# Fitting a nanobody to a LURP-one-related protein

A tryptophan sits on a helix near the end of our target, a LURP-one-related/scramblase family protein from Carnobacterium (the sequence may be just one domain). Nearby lie aromatic side chains and a run of acidic residues. The binder is a 121-residue nanobody, numbered sequentially rather than by an antibody scheme.

Target: MSIGDKVHIYDHNEEEILSIEEKKIGFSPKYNIYQKGEKIAAVKQIKNLVAPDYEIEKVNWKIKGDVEEEDYEIKAGFNEIASFKKKWFSYGDSYVLDIKEEKDALLTLGIVIAIWGLQLD

Starting nanobody: DVQLQESGGGSVQAGGSLTLSCTASGLTRYPNHLGWYRQAPGKERELIATISYSGRTKYKDSVQGRFIITRDNTGDNTKSTVTLQMNRLKPEDTAVYYCNTRVGFLGSSTWGQGTRVTVSS

Structure prediction before any mutation:
Amino acid sequence: MSIGDKVHIYDHNEEEILSIEEKKIGFSPKYNIYQKGEKIAAVKQIKNLVAPDYEIEKVNWKIKGDVEEEDYEIKAGFNEIASFKKKWFSYGDSYVLDIKEEKDALLTLGIVIAIWGLQLD
Amino acid sequence: DVQLQESGGGSVQAGGSLTLSCTASGLTRYPNHLGWYRQAPGKERELIATISYSGRTKYKDSVQGRFIITRDNTGDNTKSTVTLQMNRLKPEDTAVYYCNTRVGFLGSSTWGQGTRVTVSS
């Protein structure tokens, strides 16, 4: 287990537009999401008896569905922000991230990467 | 490191059955997906069956109803066993069968060495 994993996302001009970084303090691992050095959200894993659950911090968005089945959505209240689904292809499986509005794309991508990082822990 | 070992291949007459087994070891957690692929001579490798963390299965249409994938995650999270029960085998099922595992959508795939299945008419 590494002390912390980092993912950096760059635009076509090689400028960093997101950073997703593991923070391991206490019992609950989490990943912070940074845009231009500012923490804009975090995702933490909450362990329970059946399966891990995931909570988004700093924004009022919720993860609904089943993350371990790779079939979930991100919602703000009743409004769908995005959905993440595994899709079958003959050459293998693949994933579809369907983001409803462009303005939410970057944060949504950060959250999905953070969830992936938490699944490795 | 993750290691996969397939077994159970062999020769059978059409209409027969075989059971393939794959043991995954060296896992850091239970994999989200375990799957079986096959590659017939001169053809591309194709996904034929998957089983998710919670046991949800999907099958390629040509094997639906004949093949049964099952998964056993006993013990700690470092081992997992997946089985493919193949019934009513046809000559077109002749192929090398591979198991594959992955943790999350950005995880690297791990492949086994393959086990050969030959179905004679």

Every structure and binding outcome here is computed by a model, and none is measured. Each variant is compared with the parent sequence, meaning the best design so far. The starting nanobody cannot be placed reliably on the target, so its contacts are unknown.

## The three binding loops

What happens with p.His33Thr in CDR1, p.Tyr53Asn in CDR2 and p.Gly104Arg in CDR3? The variant scores below the parent sequence. Two rings shrink and a flexible glycine gains a long, charged side chain, but without a dependable pose the contacts offer no explanation.

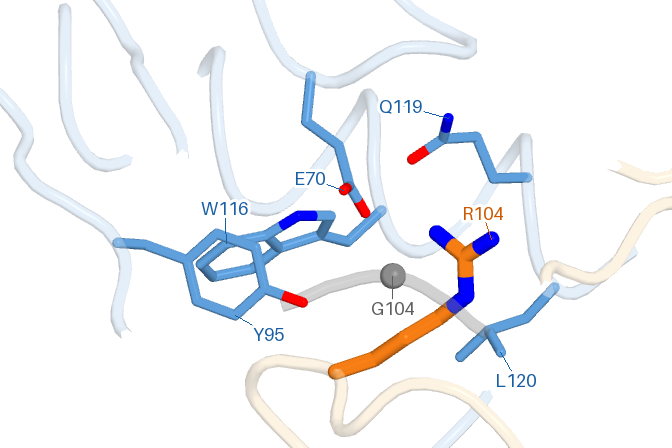
The binder's p.Gly104Arg, old side chain gray and new one orange, with target Glu70, Tyr95, Trp116, Gln119 and Leu120 in blue. Throughout, dashed lines are the polar contacts of just the one model drawn; some don't hold up in repeat predictions, and the text doesn't count them.

How does CDR3 take p.Leu106Ala and p.Gly107Arg? The pair is predicted to be harmful. It makes the loop less hydrophobic and more positive, and the binder's placement remains uncertain.

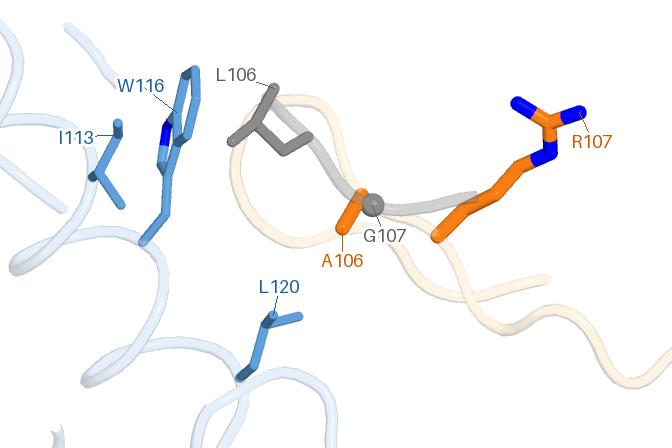
The binder's p.Leu106Ala and p.Gly107Arg with target Ile113, Trp116 and Leu120.

What about p.Arg29Pro in CDR1 with p.Gly104Val in CDR3? This is a predicted loss, again with no reliable pose. Proline and valine both restrict the backbone, though whether that matters here is unknown.

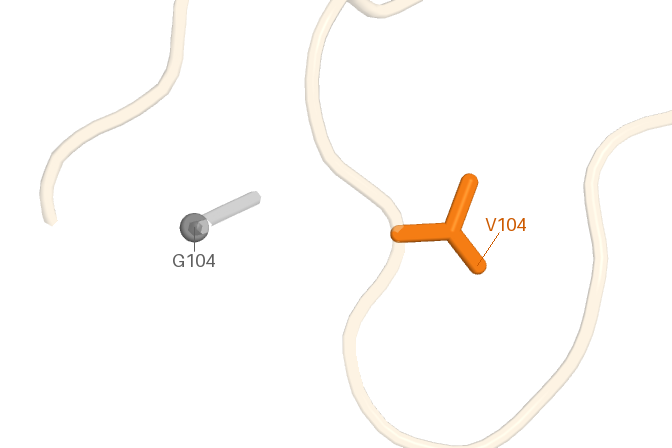
The binder's p.Gly104Val, with the old binder laid onto the new pose and no target residue close enough to draw.

Where do p.Asn32Asp in CDR1, p.Tyr59Gly in CDR2 and p.Gly107Arg in CDR3 leave the design? It scores below the parent sequence. Two charges arrive and a ring disappears, with no trustworthy contacts to separate their effects.

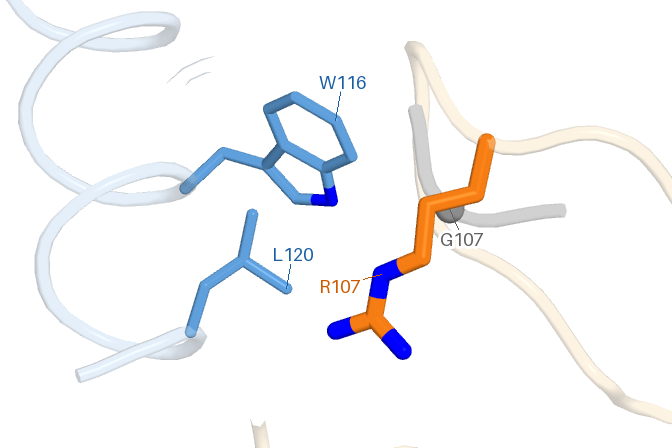
The binder's p.Gly107Arg with target Trp116 and Leu120.

How does CDR2 respond to p.Ser54Val and p.Lys58Val? The result is a predicted loss, and the pose stays unresolved. Valine side chains cannot form hydrogen bonds or salt bridges, which may be a drawback against an acidic surface.

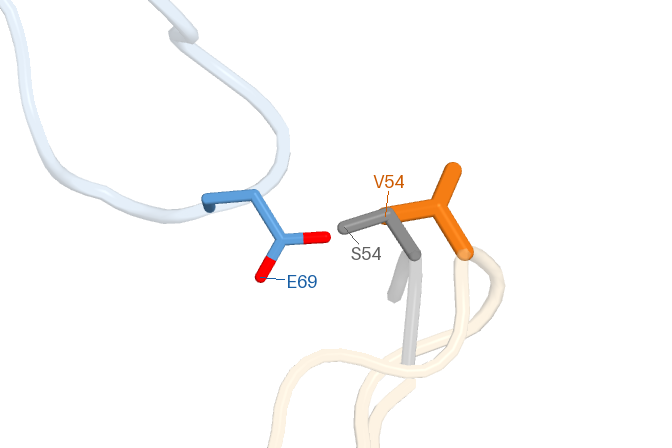
The binder's p.Ser54Val with target Glu69.

What comes of p.Tyr30His in CDR1 and p.Val103Arg in CDR3? The variant scores above the starting design and becomes the parent sequence. A pose now emerges in which the backbone of binder Arg103 hydrogen-bonds to target Trp116, while binder His30 makes no consistent contact. That bond does not use the arginine side chain, so the benefit may be indirect, perhaps through loop shape. Neither mutation can be credited alone.

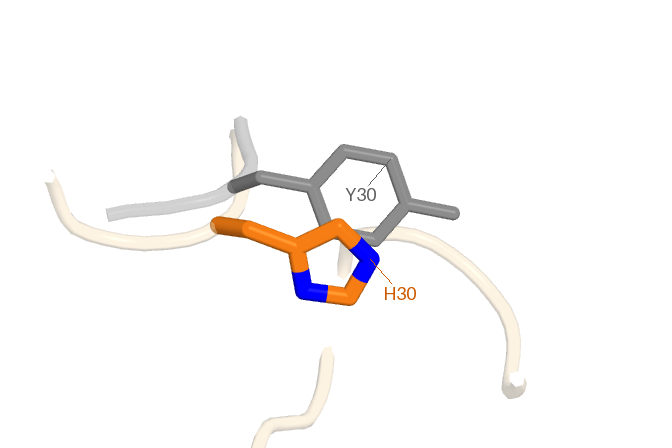
The binder's p.Tyr30His, with no target residue close enough to draw.

## Around the target's Glu69 and Trp116

What if the binder takes p.Ser54Arg, p.Arg103Tyr and p.Gly107Pro? Its Ser54 hydrogen-bonds to target Glu69, its Arg103 makes the backbone bond to target Trp116, and its Gly107 grazes that same tryptophan. The combination brings a large predicted loss, and the pose is no longer reliable. Arginine may be too long for the serine's place, or proline may distort CDR3.

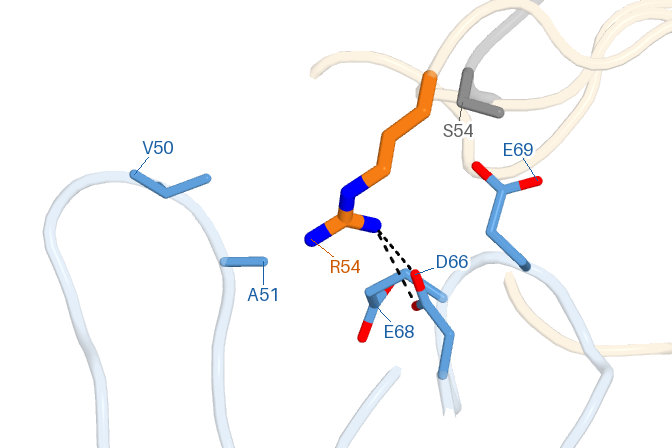
The binder's p.Ser54Arg with target Val50, Ala51, Asp66, Glu68 and Glu69.

How do p.Ser52Ala and p.Gly104Thr fare? Binder Ser52 in CDR2 also hydrogen-bonds to target Glu69, and binder Gly104 lightly brushes target Glu70, Tyr95 and Trp116. The pair is predicted to be harmful. Placement becomes uncertain, plausibly because alanine lacks the bonding hydroxyl or because threonine needs more room than glycine.

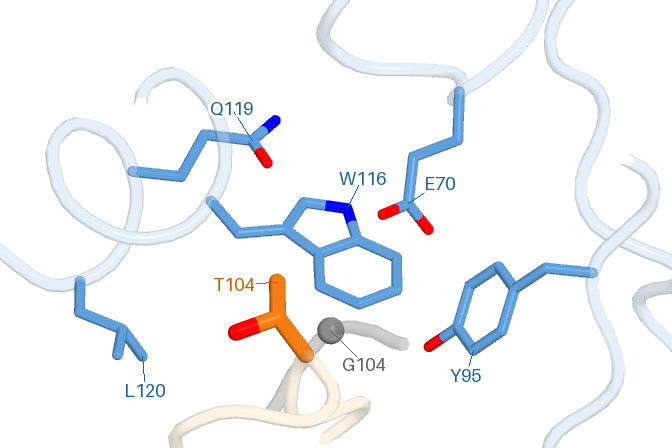
The binder's p.Gly104Thr with target Glu70, Tyr95, Trp116, Gln119 and Leu120.

What do p.Asn32Arg and p.Tyr59Ile do? Binder Asn32 only skims target Glu70 and Lys86, and binder Tyr59 has no lasting contact. The variant scores below the parent sequence and has no dependable pose. An acidic neighborhood evidently does not guarantee that an arginine will help, although the isoleucine could also be responsible.

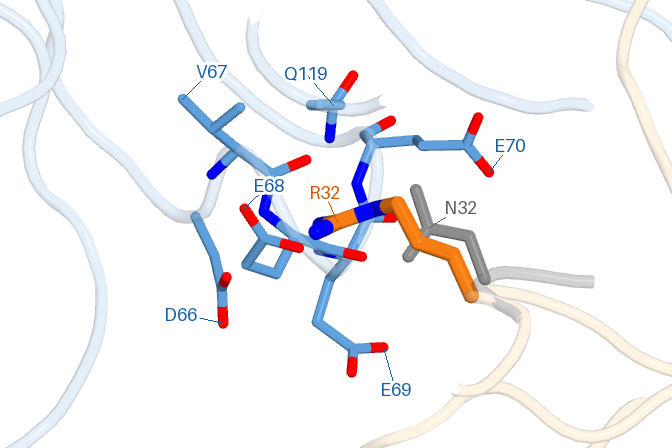
The binder's p.Asn32Arg, with the variant laid onto the earlier pose beside target Asp66 through Glu70 and Gln119.

## Around the target's Trp88 and Tyr95

What is the effect of p.Thr50Phe and p.Gly107Tyr? Binder Thr50 in CDR2 rests against target Trp88, while binder Gly107 sits at the edge of target Trp116. The variant scores far below the parent sequence. The model can no longer place it reliably, suggesting that at least one new ring crowds the interface.

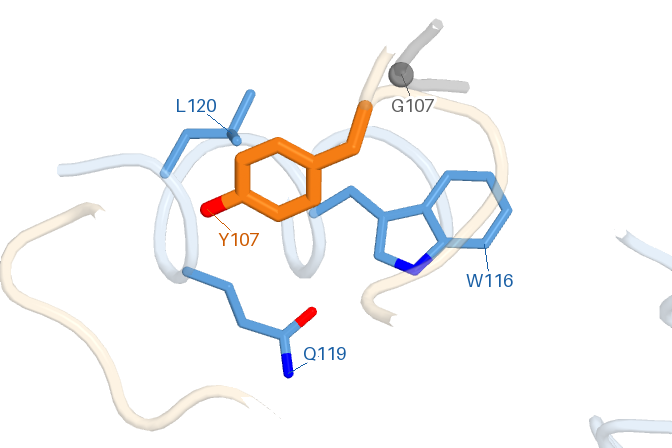
The binder's p.Gly107Tyr with target Trp116, Gln119 and Leu120.

And p.Asn32Leu, p.Tyr59His and p.Arg102Tyr? Binder Asn32 and Tyr59 have little or no contact, whereas Arg102 in CDR3 forms a salt bridge with target Asp93 and leans on target Tyr95. Together the mutations give a large predicted gain, and all three pass into the parent sequence.

The pose shifts. Binder Tyr102 hydrogen-bonds to target Glu70 and Tyr95 and packs against both, as well as Lys86 and Trp88. Binder Leu32 settles against target Gln119, and His59 just reaches target Phe89. Elsewhere, binder Arg29 packs against target Leu120 and bonds to its backbone, while framework Glu44 bonds to target Tyr91. Tyrosine's ring and hydroxyl seem well matched to this aromatic and polar patch, though no variant isolates their contribution.

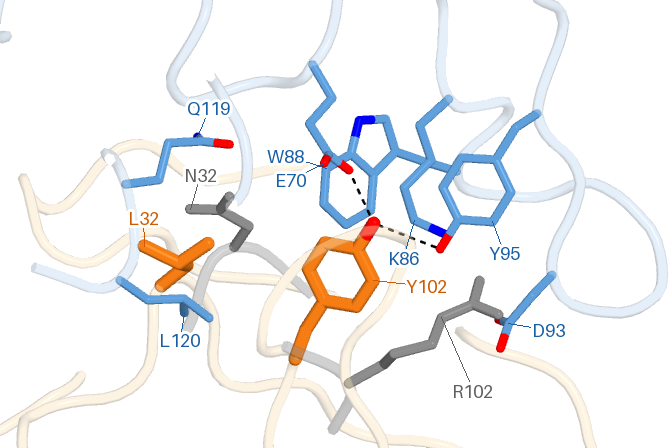
The binder's p.Arg102Tyr and p.Asn32Leu with target Glu70, Lys86, Trp88, Asp93, Tyr95, Gln119 and Leu120.

## The target's acidic loop and helix end

What follows from p.Arg29Trp and p.Arg56His? Binder Arg29 bonds to the backbone of target Leu120 and packs against Leu120 and Asp121. Binder Arg56 in CDR2 forms salt bridges with target Asp66, Glu68 and Glu69. Replacing both is predicted to be very harmful, and leaves no reliable pose. Histidine is shorter than arginine and mostly uncharged, so it probably cannot hold the acidic cluster, and tryptophan may not reproduce the backbone bond.

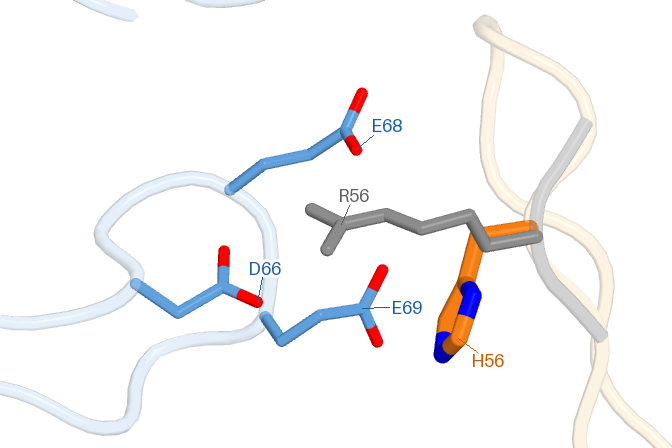
The binder's p.Arg56His, with the variant laid onto the earlier pose beside target Asp66, Glu68 and Glu69.

How does the design respond to p.Tyr53Phe and p.Gly107Ala? Binder Tyr53 makes only glancing contact with target Glu68, as Gly107 does with target Trp116. The variant scores far below the parent sequence, and its placement is uncertain. Such faint contacts do not explain the drop. Position 107 may need glycine's backbone freedom, or position 53 may benefit from a polar tip.

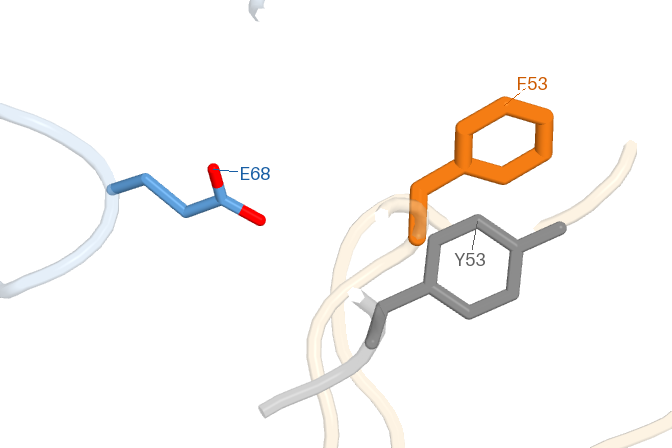
The binder's p.Tyr53Phe with target Glu68.

What about p.Arg56His paired with p.Gly107Asn? These replace the binder arginine that bridges the target's acidic loop and the glycine beside target Trp116. The outcome is a large predicted loss, with no dependable pose. Both variants carrying His56 fall sharply, which fits a need for those salt bridges, but each includes a second suspect.

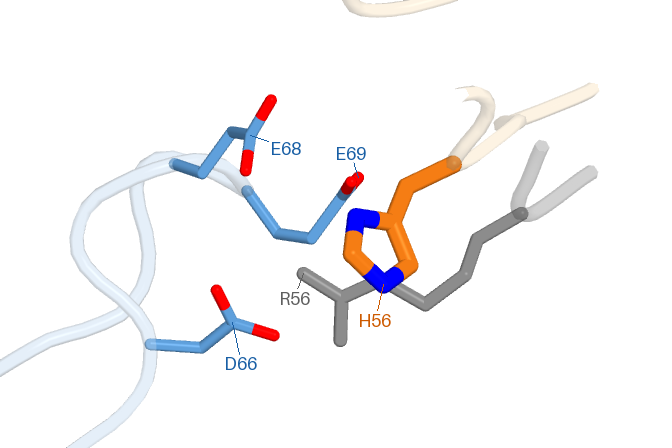
The binder's p.Arg56His with target Asp66, Glu68 and Glu69.

How do p.Tyr53Arg and p.Ser108Gly compare? Binder Tyr53 grazes target Glu68, and Ser108 in CDR3 has no regular partner. This is a predicted gain, and both mutations are carried forward.

Binder Arg53 hydrogen-bonds to the backbone of target Gln119. Binder Gly108 lightly touches target Asp93, and its neighbor Ser109 gains a hydrogen bond to that aspartate. Packing is lost between binder Arg29 and target Leu120, and between binder Phe105 and target Ile113. Arginine's reach probably suits the exposed carbonyls at the end of a helix, while glycine may let CDR3 settle differently.

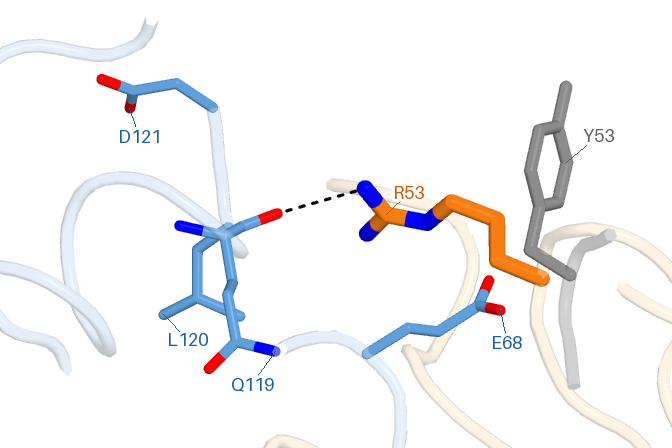
The binder's p.Tyr53Arg with target Glu68, Gln119, Leu120 and Asp121.

## Around the target's Asp93 and Trp88

What happens with p.Leu34Met, p.Thr57Ala and p.Ser109Arg? Binder Leu34 in CDR1 and Thr57 in CDR2 make no consistent target contact, while Ser109 bonds to target Asp93. The variant scores far below the parent sequence.

Binder Arg109 forms a salt bridge with target Asp93 and packs against Trp88, but also approaches the positive target Lys86. Met34 and Ala57 still have no steady partners. The pose shifts: binder Leu32 trades target Leu120 for Glu68 and Glu70, and binder Arg29 bonds to the backbone of target Leu118. Binder Leu47 and Arg56 lose their packing against target Phe89 and Glu69, respectively. Repulsion and displaced packing may outweigh the new salt bridge.

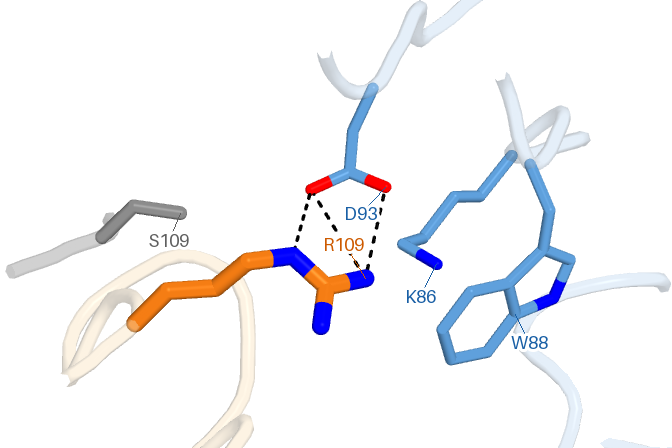
The binder's p.Ser109Arg with target Lys86, Trp88 and Asp93.

What do p.Leu32Glu, p.His33Arg and p.Gly107Trp bring? Binder Leu32 packs against target Gln119 and Leu120, His33 bonds to target Glu69 and rests on Trp88, and Gly107 brushes target Trp116. The trio is predicted to be very harmful, and no reliable pose remains. Glutamate puts a negative charge on a packing surface near an acidic loop, and either of the other side chains may be too large.

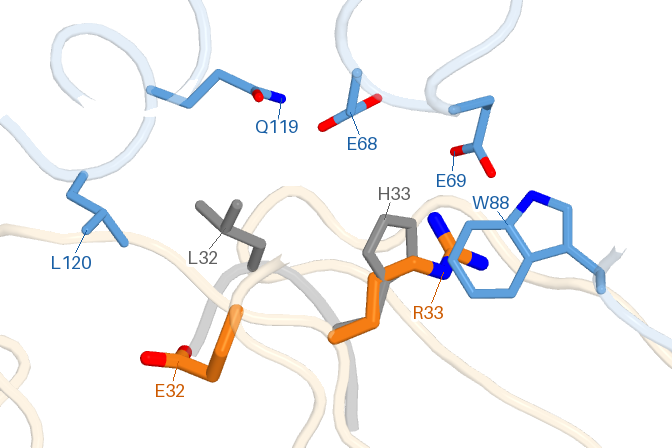
The binder's p.His33Arg and p.Leu32Glu, with the variant laid onto the earlier pose beside target Glu68, Glu69, Trp88, Gln119 and Leu120.

## The whole interface

The best design carries p.Tyr30His, p.Asn32Leu, p.Tyr53Arg, p.Tyr59His, p.Arg102Tyr, p.Val103Arg and p.Ser108Gly. It scores far above the starting nanobody, and its interface is predicted with confidence.

Final nanobody: DVQLQESGGGSVQAGGSLTLSCTASGLTRHPLHLGWYRQAPGKERELIATISRSGRTKHKDSVQGRFIITRDNTGDNTKSTVTLQMNRLKPEDTAVYYCNTYRGFLGGSTWGQGTRVTVSS

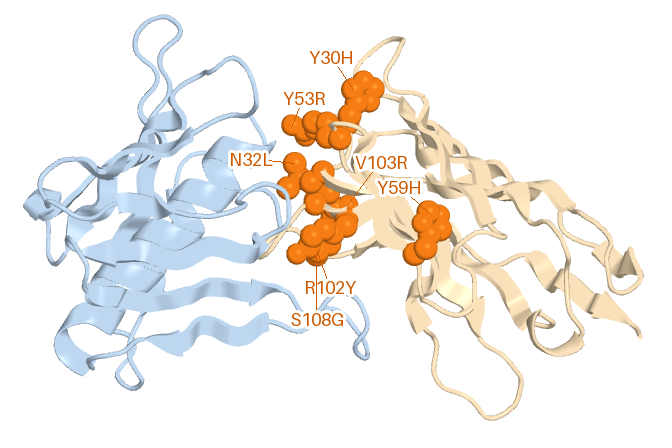
The final complex, target pale blue and binder pale orange, with side chains that differ from the start as orange spheres.

At the target's acidic loop, the predictions favor positive charges and hydrogen-bond donors. Binder Arg56 bridges target Asp66, Glu68 and Glu69, with binder Lys58 and His33 also engaging Glu69. Small hydroxyls at binder Ser52 and Ser54 now bond to target Glu68.

On the target's aromatic surface, they favor a ring with a polar tip at binder position 102, between target Glu70, Lys86, Trp88 and Tyr95. Binder Thr50, Leu47 and Lys60 add packing around target Trp88 and Phe89. Hydrophobic binder Phe105 covers target Phe84, Tyr95 and Val112, while binder Leu106 covers target Ile113 and Trp116.

At the target's helix end, they favor leucine at binder position 32 and arginines at 29 and 53 that reach the target backbone. Binder Arg103 holds target Trp116 through its own backbone.

The predictions argue against replacing binder Gly104, Gly107 or Arg56, charging position 32, adding bulk at 50 or 54, or swapping Ser109 for an arginine beside target Lys86. Every variant combines mutations, so each of these preferences remains an inference.